The target is an acylphosphatase from Eubacteriales: MNRYFIKVYGRVQGVGFRFNTEYLADHFSLTGWVKNCDDGTVEIEAQGQEDDIEAFKIKIQQGNRFIKVKDVYLKKIDVLYEEKSFRIIY

The starting binder is a nanobody, numbered sequentially along its chain: ELQLVESGGGLVQAGGSLTVSCAASGRTFDIIIMGWSRQAPGKERELVAVISRYGLIAYADTVKGRFTISRDNAKNTLYLQMNSLKPEDTAMYYCAAKNKYDPTLYYWGQGTQVTVSG

Predicted complex (target, then binder):
């Protein structure tokens, strides 16, 4: 069980990225959150099994026709023991 | 309980191809994710590829374009087709599965050795 803070750079706001992130997090049984930031980036905290987090990181960076991830910053952070869901927050 | 048995490992020349298989038995209906991980001596175990029950696939960057994961639901068998093999692909390859009732746990096989020479 590990938790990561992830900051995502690119064409990632207003293009369905937060919904794609929530979909992928559910697929990989992750808890945490995703939000748009005022600087045009998206921030994520994701928690789960290390292999699931690795698969999640791979898939969010692939993007799609509208989502273009240019770069990510990733930092391991302390786990939360009471978190039960993955949410989009505002 | 869910059991996973890998097979198909062996010695292969660099540039060659090999397919490894994982037979699942027991409570296979409840599996939501299957995948392959590998561990070389003295290294940490690393993800190779995963496939969800609905067909979502992810590959590690180190194998993307060379390896293909697939699943035969009729045989409850997971495959990893490995092409363009390199000496750095040498490792013990482990099959893994997660069921829907405990999404925080993976079941693991015993592994199959793949050795790439040259």
């Amino acid at each position: 069980m590990n938790r990561y803070f992830i900051k995502v750079y690119g064409r990632v706001q207003g293009v369905g990225f937060r919904f794609n992130t929530e979909y992928l997090a559910d697929h990989f049984s992750l808890t945490g959150w995703v939000k748009n930031c005022d600087d045009g980036t998206v921030e994520i905290e994701a928690q789960g099994q290390e292999d699931d987090i690795e698969a999640f990181k791979i898939k969010i960076q692939q993007g799609n026709r509208f989502i273009k991830v240019k770069d990510v910053y990733l930092k391991k952070i302390d786990v939360l023991y009471e978190e039960k869901s993955f949410r989009i927050i505002y | 309980e869910l059991q996973l048995v890998e097979s198909g490992g062996g010695l292969v020349q660099a540039g060659g191809s090999l397919t490894v298989s994982c037979a699942a038995s027991g409570r296979t209906f409840d599996i939501i994710i299957m995948g392959w991980s590998r561990q070389a001596p003295g290294k940490e175990r690393e993800l190779v590829a995963v496939i969800s029950r609905y067909g979502l696939i992810a590959y590690a960057d180190t194998v993307k374009g060379r390896f293909t994961i697939s699943r035969d639901n009729a045989k409850n068998t997971l495959y990893l087709q490995m092409n363009s093999l390199k000496p750095e692909d040498t490792a013990m390859y482990y099959c893994a599965a997660k069921n829907k009732y405990d999404p925080t746990l993976y079941y693991w096989g015993q592994g199959t050795q793949v050795t790439v020479s040259g």

All structures and binding effects described here are computed predictions, and none has been measured.

P103H/Y106H is a predicted loss for binding relative to the starting design. Both swaps sit in the binder's CDR3, where Pro103 only grazes the target's Ser29 and Asp52, while Tyr106 lies against Asp52 and hydrogen bonds to it. With histidine at both positions, the variant has no reliable placement on the target. The shorter ring at 106 may not reach the aspartate, but either swap could be responsible.

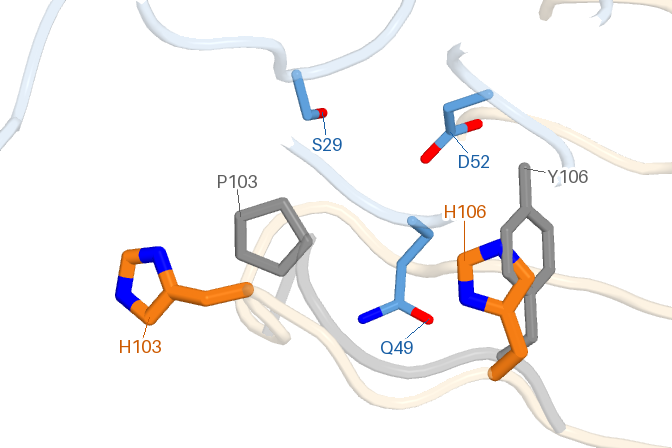
P103H/Y106H is overlaid on the earlier pose, with old side chains gray, new ones orange, and target Ser29, Gln49 and Asp52 blue. Only one of the repeated predictions is pictured each time, with dashes for its possible hydrogen bonds; some don't hold up in repeat predictions, and the text doesn't count them.

Predicted binding with L56I/Y106R improves. In CDR2, Leu56 rests on the target's His27, Phe28 and Lys59, and isoleucine trades the Phe28 contact for Tyr23 on the same helix. In CDR3, Arg106 replaces the tyrosine's hydrogen bond to target Asp52 with a salt bridge. The shifted packing and the charge pairing could each help, and both swaps go forward in the best design so far.

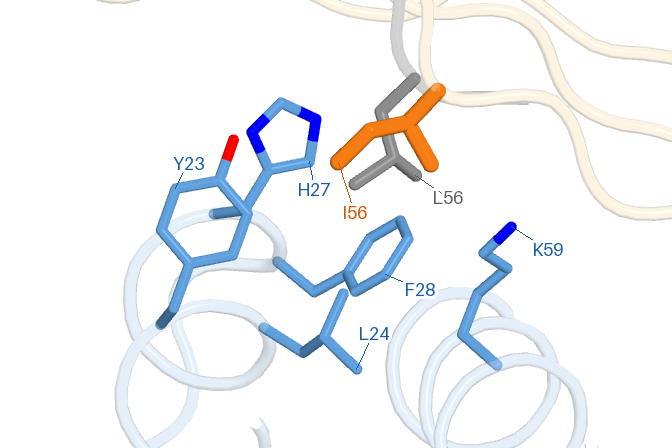
L56I is shown with target Tyr23, Leu24, His27, Phe28 and Lys59.

The binder next takes T104L/R106K, and the predicted outcome is a steep decline. Thr104 in CDR3 only brushes the target's Met1 and Gln49, whereas Arg106 holds the bridge to Asp52. The variant finds no convincing pose. Lysine keeps the charge but lacks arginine's broad, flat hydrogen-bonding group, and leucine adds nonpolar bulk beside a glutamine, so there are two plausible causes.

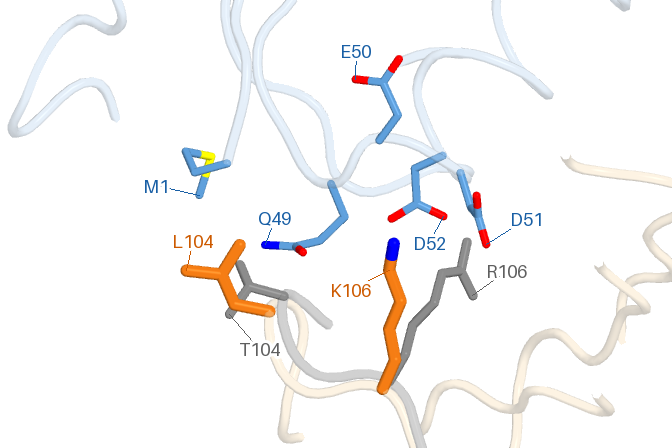
T104L/R106K is overlaid on the earlier pose beside target Met1, Gln49, Glu50, Asp51 and Asp52.

I33R/P103S is a large loss for modelled binding. Before the swaps, Ile33 in CDR1 leans on the target's Phe28, and Pro103 sits against target Ser29. Afterward the binding mode is uncertain. A charge in place of a hydrophobic contact could be costly, as could loosening CDR3 by removing its proline.

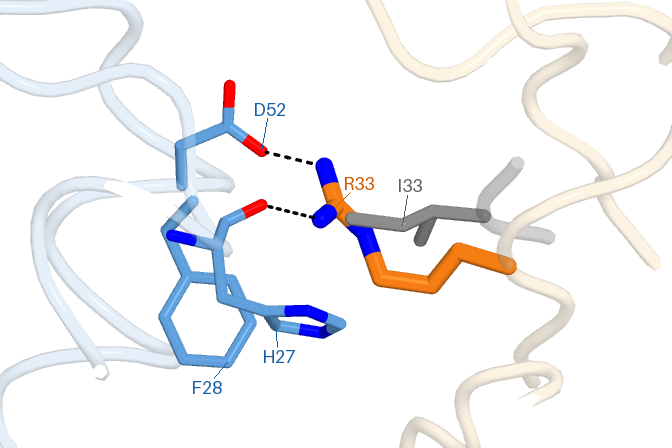
I33R is shown with target His27, Phe28 and Asp52.

With Y54N/P103E, predicted binding holds. Asn54 in CDR2 lies against the target's His27 as the tyrosine does, suggesting that this contact needs no aromatic ring. Glu103 keeps the proline's contact with target Ser29 and adds a hydrogen bond to it. The pair brings no net benefit, so neither swap is kept.

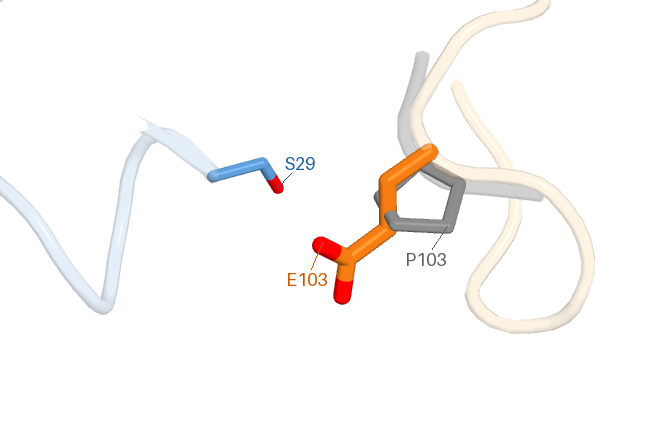
P103E is shown beside target Ser29.

A single swap, R106N, is made, and computed binding declines sharply. Arg106 pairs with the target's Asp52, and with asparagine there the binder cannot be placed with confidence. Asparagine is both shorter and neutral, which points to a need for arginine's reach, its charge or both.

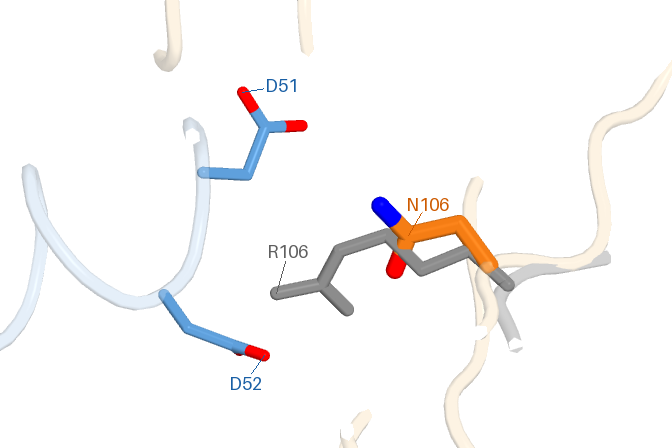
R106N is overlaid on the earlier pose near target Asp51 and Asp52.

T104N is a predicted gain for binding. Where threonine only skims the target's Met1 and Gln49, Asn104 makes a backbone hydrogen bond with Gln49, and the binder's Arg106 gains a hydrogen bond to the same residue. Asparagine adopts backbone conformations that are difficult for the beta-branched threonine, so it may let the loop settle more favorably. This variant becomes the best design so far.

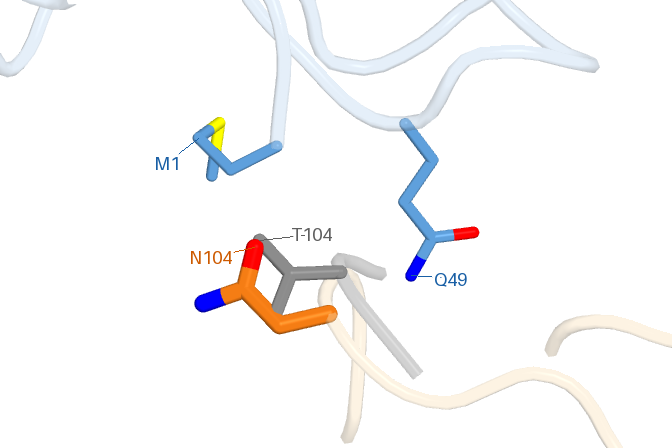
T104N is shown with target Met1 and Gln49.

Modelled binding with I56T/N104M worsens greatly. The swaps alter the CDR2 residue packed against the target's Tyr23, His27 and Lys59, along with the CDR3 residue bonded to target Gln49, and no dependable pose remains. Threonine offers less nonpolar surface than isoleucine, and methionine may not support the same loop shape as asparagine, though their effects cannot be separated.

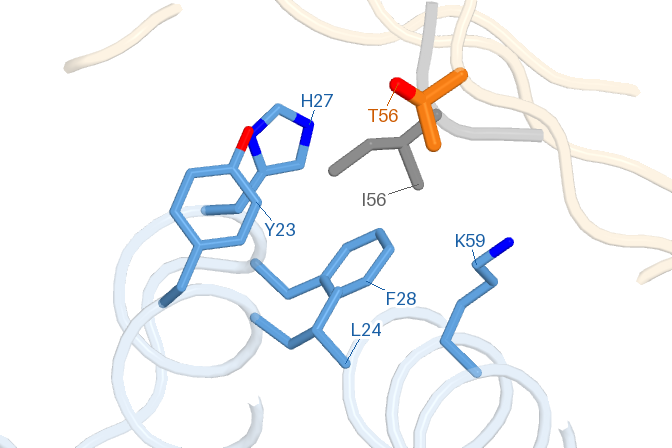
I56T is overlaid on the earlier pose among target Tyr23, Leu24, His27, Phe28 and Lys59.

The next variant carries R106S, and the expected result for binding is a severe decline. Arg106 by now engages both Gln49 and Asp52 on the target, and the serine variant has no well-defined position. As with asparagine, a small neutral side chain seems unable to stand in for the long, charged one, even though it can form hydrogen bonds.

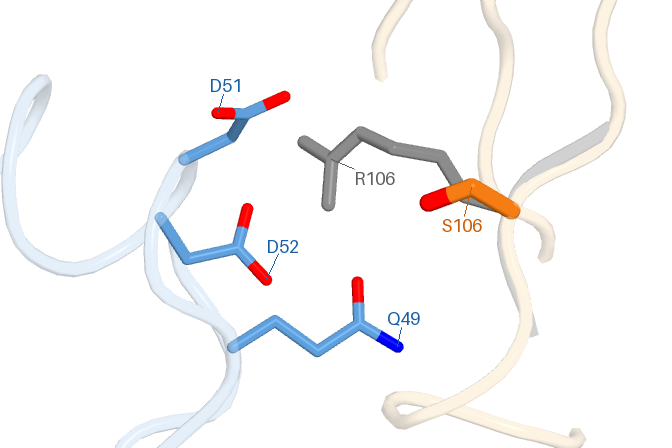
R106S is overlaid on the earlier pose near target Gln49, Asp51 and Asp52.

V50L/A58Q is a heavy loss for predicted binding. In CDR2, Val50 makes glancing contact with the target's Phe28 and Ala55, while Ala58 fits against target Ile58 and Lys59. Both replacements are larger, and the resulting complex is too uncertain to interpret. There may be little spare room where this part of the binder meets the target's helices.

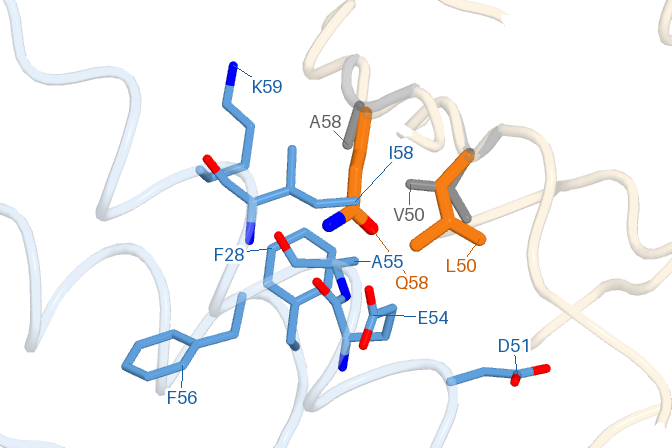
V50L/A58Q is overlaid on the earlier pose with target residues including Phe28, Ala55, Ile58 and Lys59.

Computed binding with N104V worsens markedly. Asn104 makes the backbone hydrogen bond with the target's Gln49, and valine leaves the binder without a credible pose. Valine is beta-branched like threonine, which also fares worse than asparagine, and it lacks threonine's hydroxyl. Both loop geometry and polarity may therefore matter here.

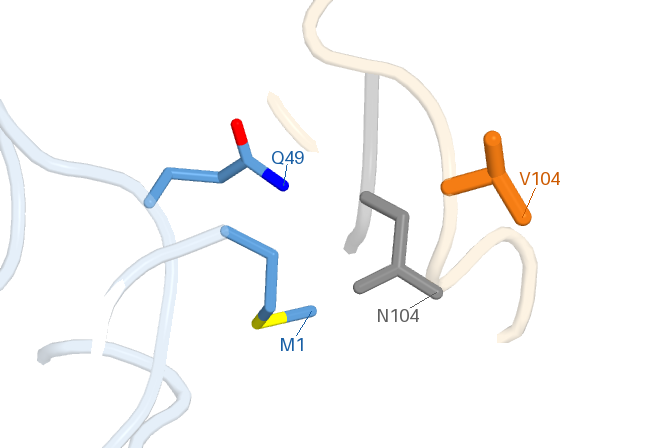
N104V is shown with target Met1 and Gln49.

The binder then takes P103V, and the predicted outcome is an improvement. In the best design so far, Pro103 hardly reaches the target's Ser29 and Gln49, whereas valine rests against Ser29. Closer packing may explain the gain, perhaps helped by freeing the backbone from the proline ring. Val103 is carried forward.

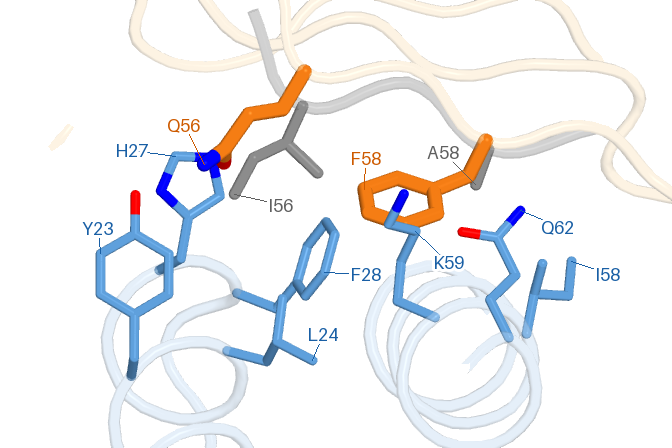
I56Q/A58F is overlaid on the earlier pose among target Tyr23, His27, Phe28, Ile58, Lys59 and Gln62.

That valine swap follows a separate variant, I56Q/A58F, which is made while the binder still has Pro103 and is a large predicted loss. The binder's Ile56 lies against target Tyr23, His27 and Lys59, and its Ala58 against target Ile58 and Lys59. With a polar amide at 56 and a bulky ring at 58, no trustworthy pose emerges. Weaker hydrophobic packing or crowding could explain this, and neither swap is kept.

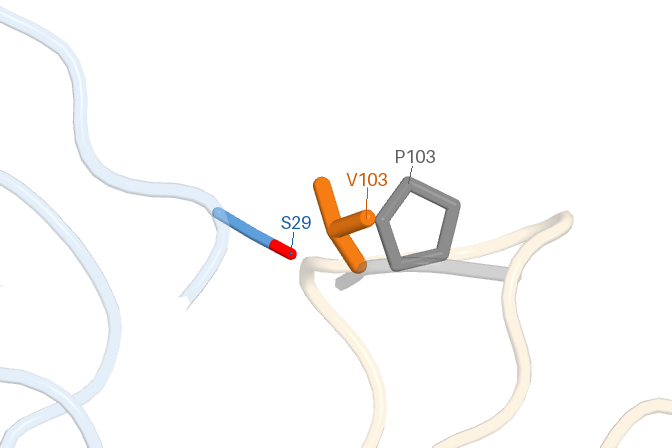
P103V is shown beside target Ser29.

With K98N/R106K, made on the Val103 design, predicted binding worsens drastically. Lys98 in CDR3 forms a salt bridge with the target's Asp52 and hydrogen bonds to its Ser29 and the backbone of its Phe28. Arg106 now bridges to both target Asp51 and Asp52. The variant has no settled pose, plausibly because it removes one positive charge facing this acidic patch and reshapes the other.

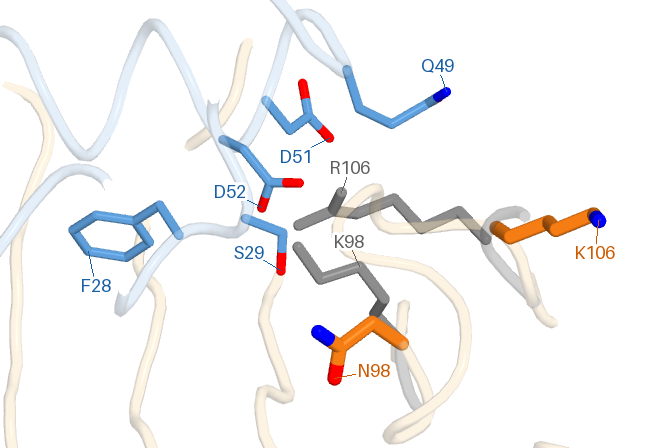
K98N/R106K is overlaid on the earlier pose near target Phe28, Ser29, Gln49, Asp51 and Asp52.

I33R is made on its own, and the modelled outcome is a steep decline. Arginine keeps isoleucine's contact with the target's Phe28 and adds a hydrogen bond to the His27 backbone and a salt bridge to Asp52. However, the binder's Lys98 loses its hydrogen bonds to target Phe28 and Ser29, and Val103 comes off Ser29. The arginine appears to intrude on a region that CDR3 already serves, costing more than its new bonds return.

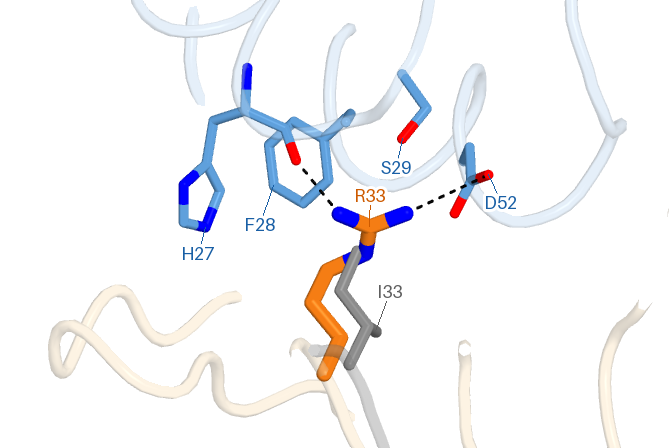
I33R is shown with target His27, Phe28, Ser29 and Asp52.

S52T/Y54A is a predicted gain for binding. In CDR2, Ser52 and Tyr54 both lie against the target's His27, with the serine hydrogen bonded to it. Thr52 instead rests on target Phe28, and Ala54 only grazes Tyr23 and His27. Nearby, the binder's Ile56 gains contact with target Leu24, and its Ala58 with target Ala55. CDR3 gives up the hydrogen bonds from Lys98 to Ser29 and from Asn104 to Gln49, as well as the bridge from Arg106 to Asp51. Better nonpolar packing seems to outweigh these losses, though neither swap can be credited alone. Both are kept.

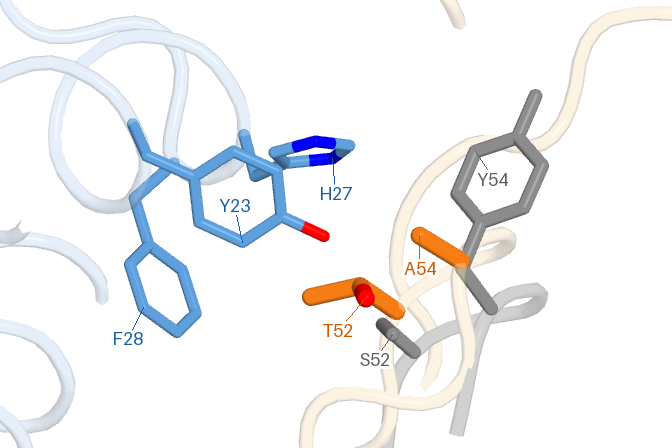
S52T/Y54A is shown with target Tyr23, His27 and Phe28.

The best design overall carries S52T/Y54A/L56I/P103V/T104N/Y106R, has a confidently modelled interface, and is predicted to bind far better than the start: ELQLVESGGGLVQAGGSLTVSCAASGRTFDIIIMGWSRQAPGKERELVAVITRAGIIAYADTVKGRFTISRDNAKNTLYLQMNSLKPEDTAMYYCAAKNKYDVNLRYWGQGTQVTVSG

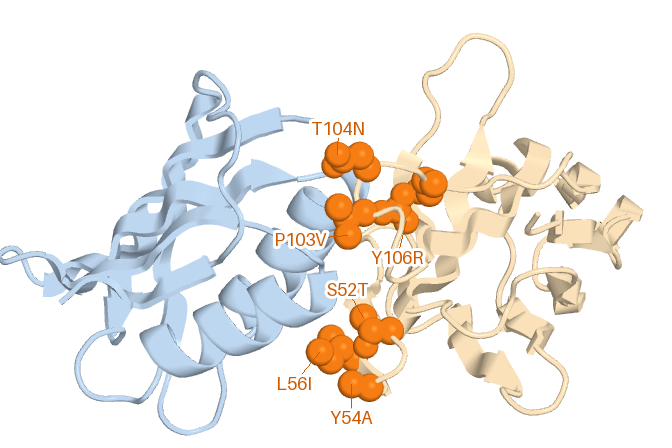
The final complex has the target in pale blue, the binder in pale orange, and side chains that differ from the start as orange spheres.

The predictions favor a binder that covers the target's helical face with compact, largely nonpolar side chains. The binder's Ile33, Val50 and Thr52 gather around target Phe28, while Ile56 spans Tyr23, Leu24, His27, Phe28 and Lys59. Ala58 and the framework's Leu47 lie along the target helix bearing Ala55, and binder Ile57 adds a backbone hydrogen bond with Lys59.

They also favor positive charge aimed at target Asp52 from the binder's Lys98 and Arg106, with the clearest evidence for the arginine. Between these, valine at 103 meets target Ser29 and Gln49, and asparagine is preferred at 104, possibly for loop shape, since its own hydrogen bond does not persist. The things to avoid are short neutral residues at 106, valine at 104 and arginine at 33. Polar residues at 56, larger ones at 58 and lysine at 106 also look unfavorable, although that evidence comes only from paired swaps.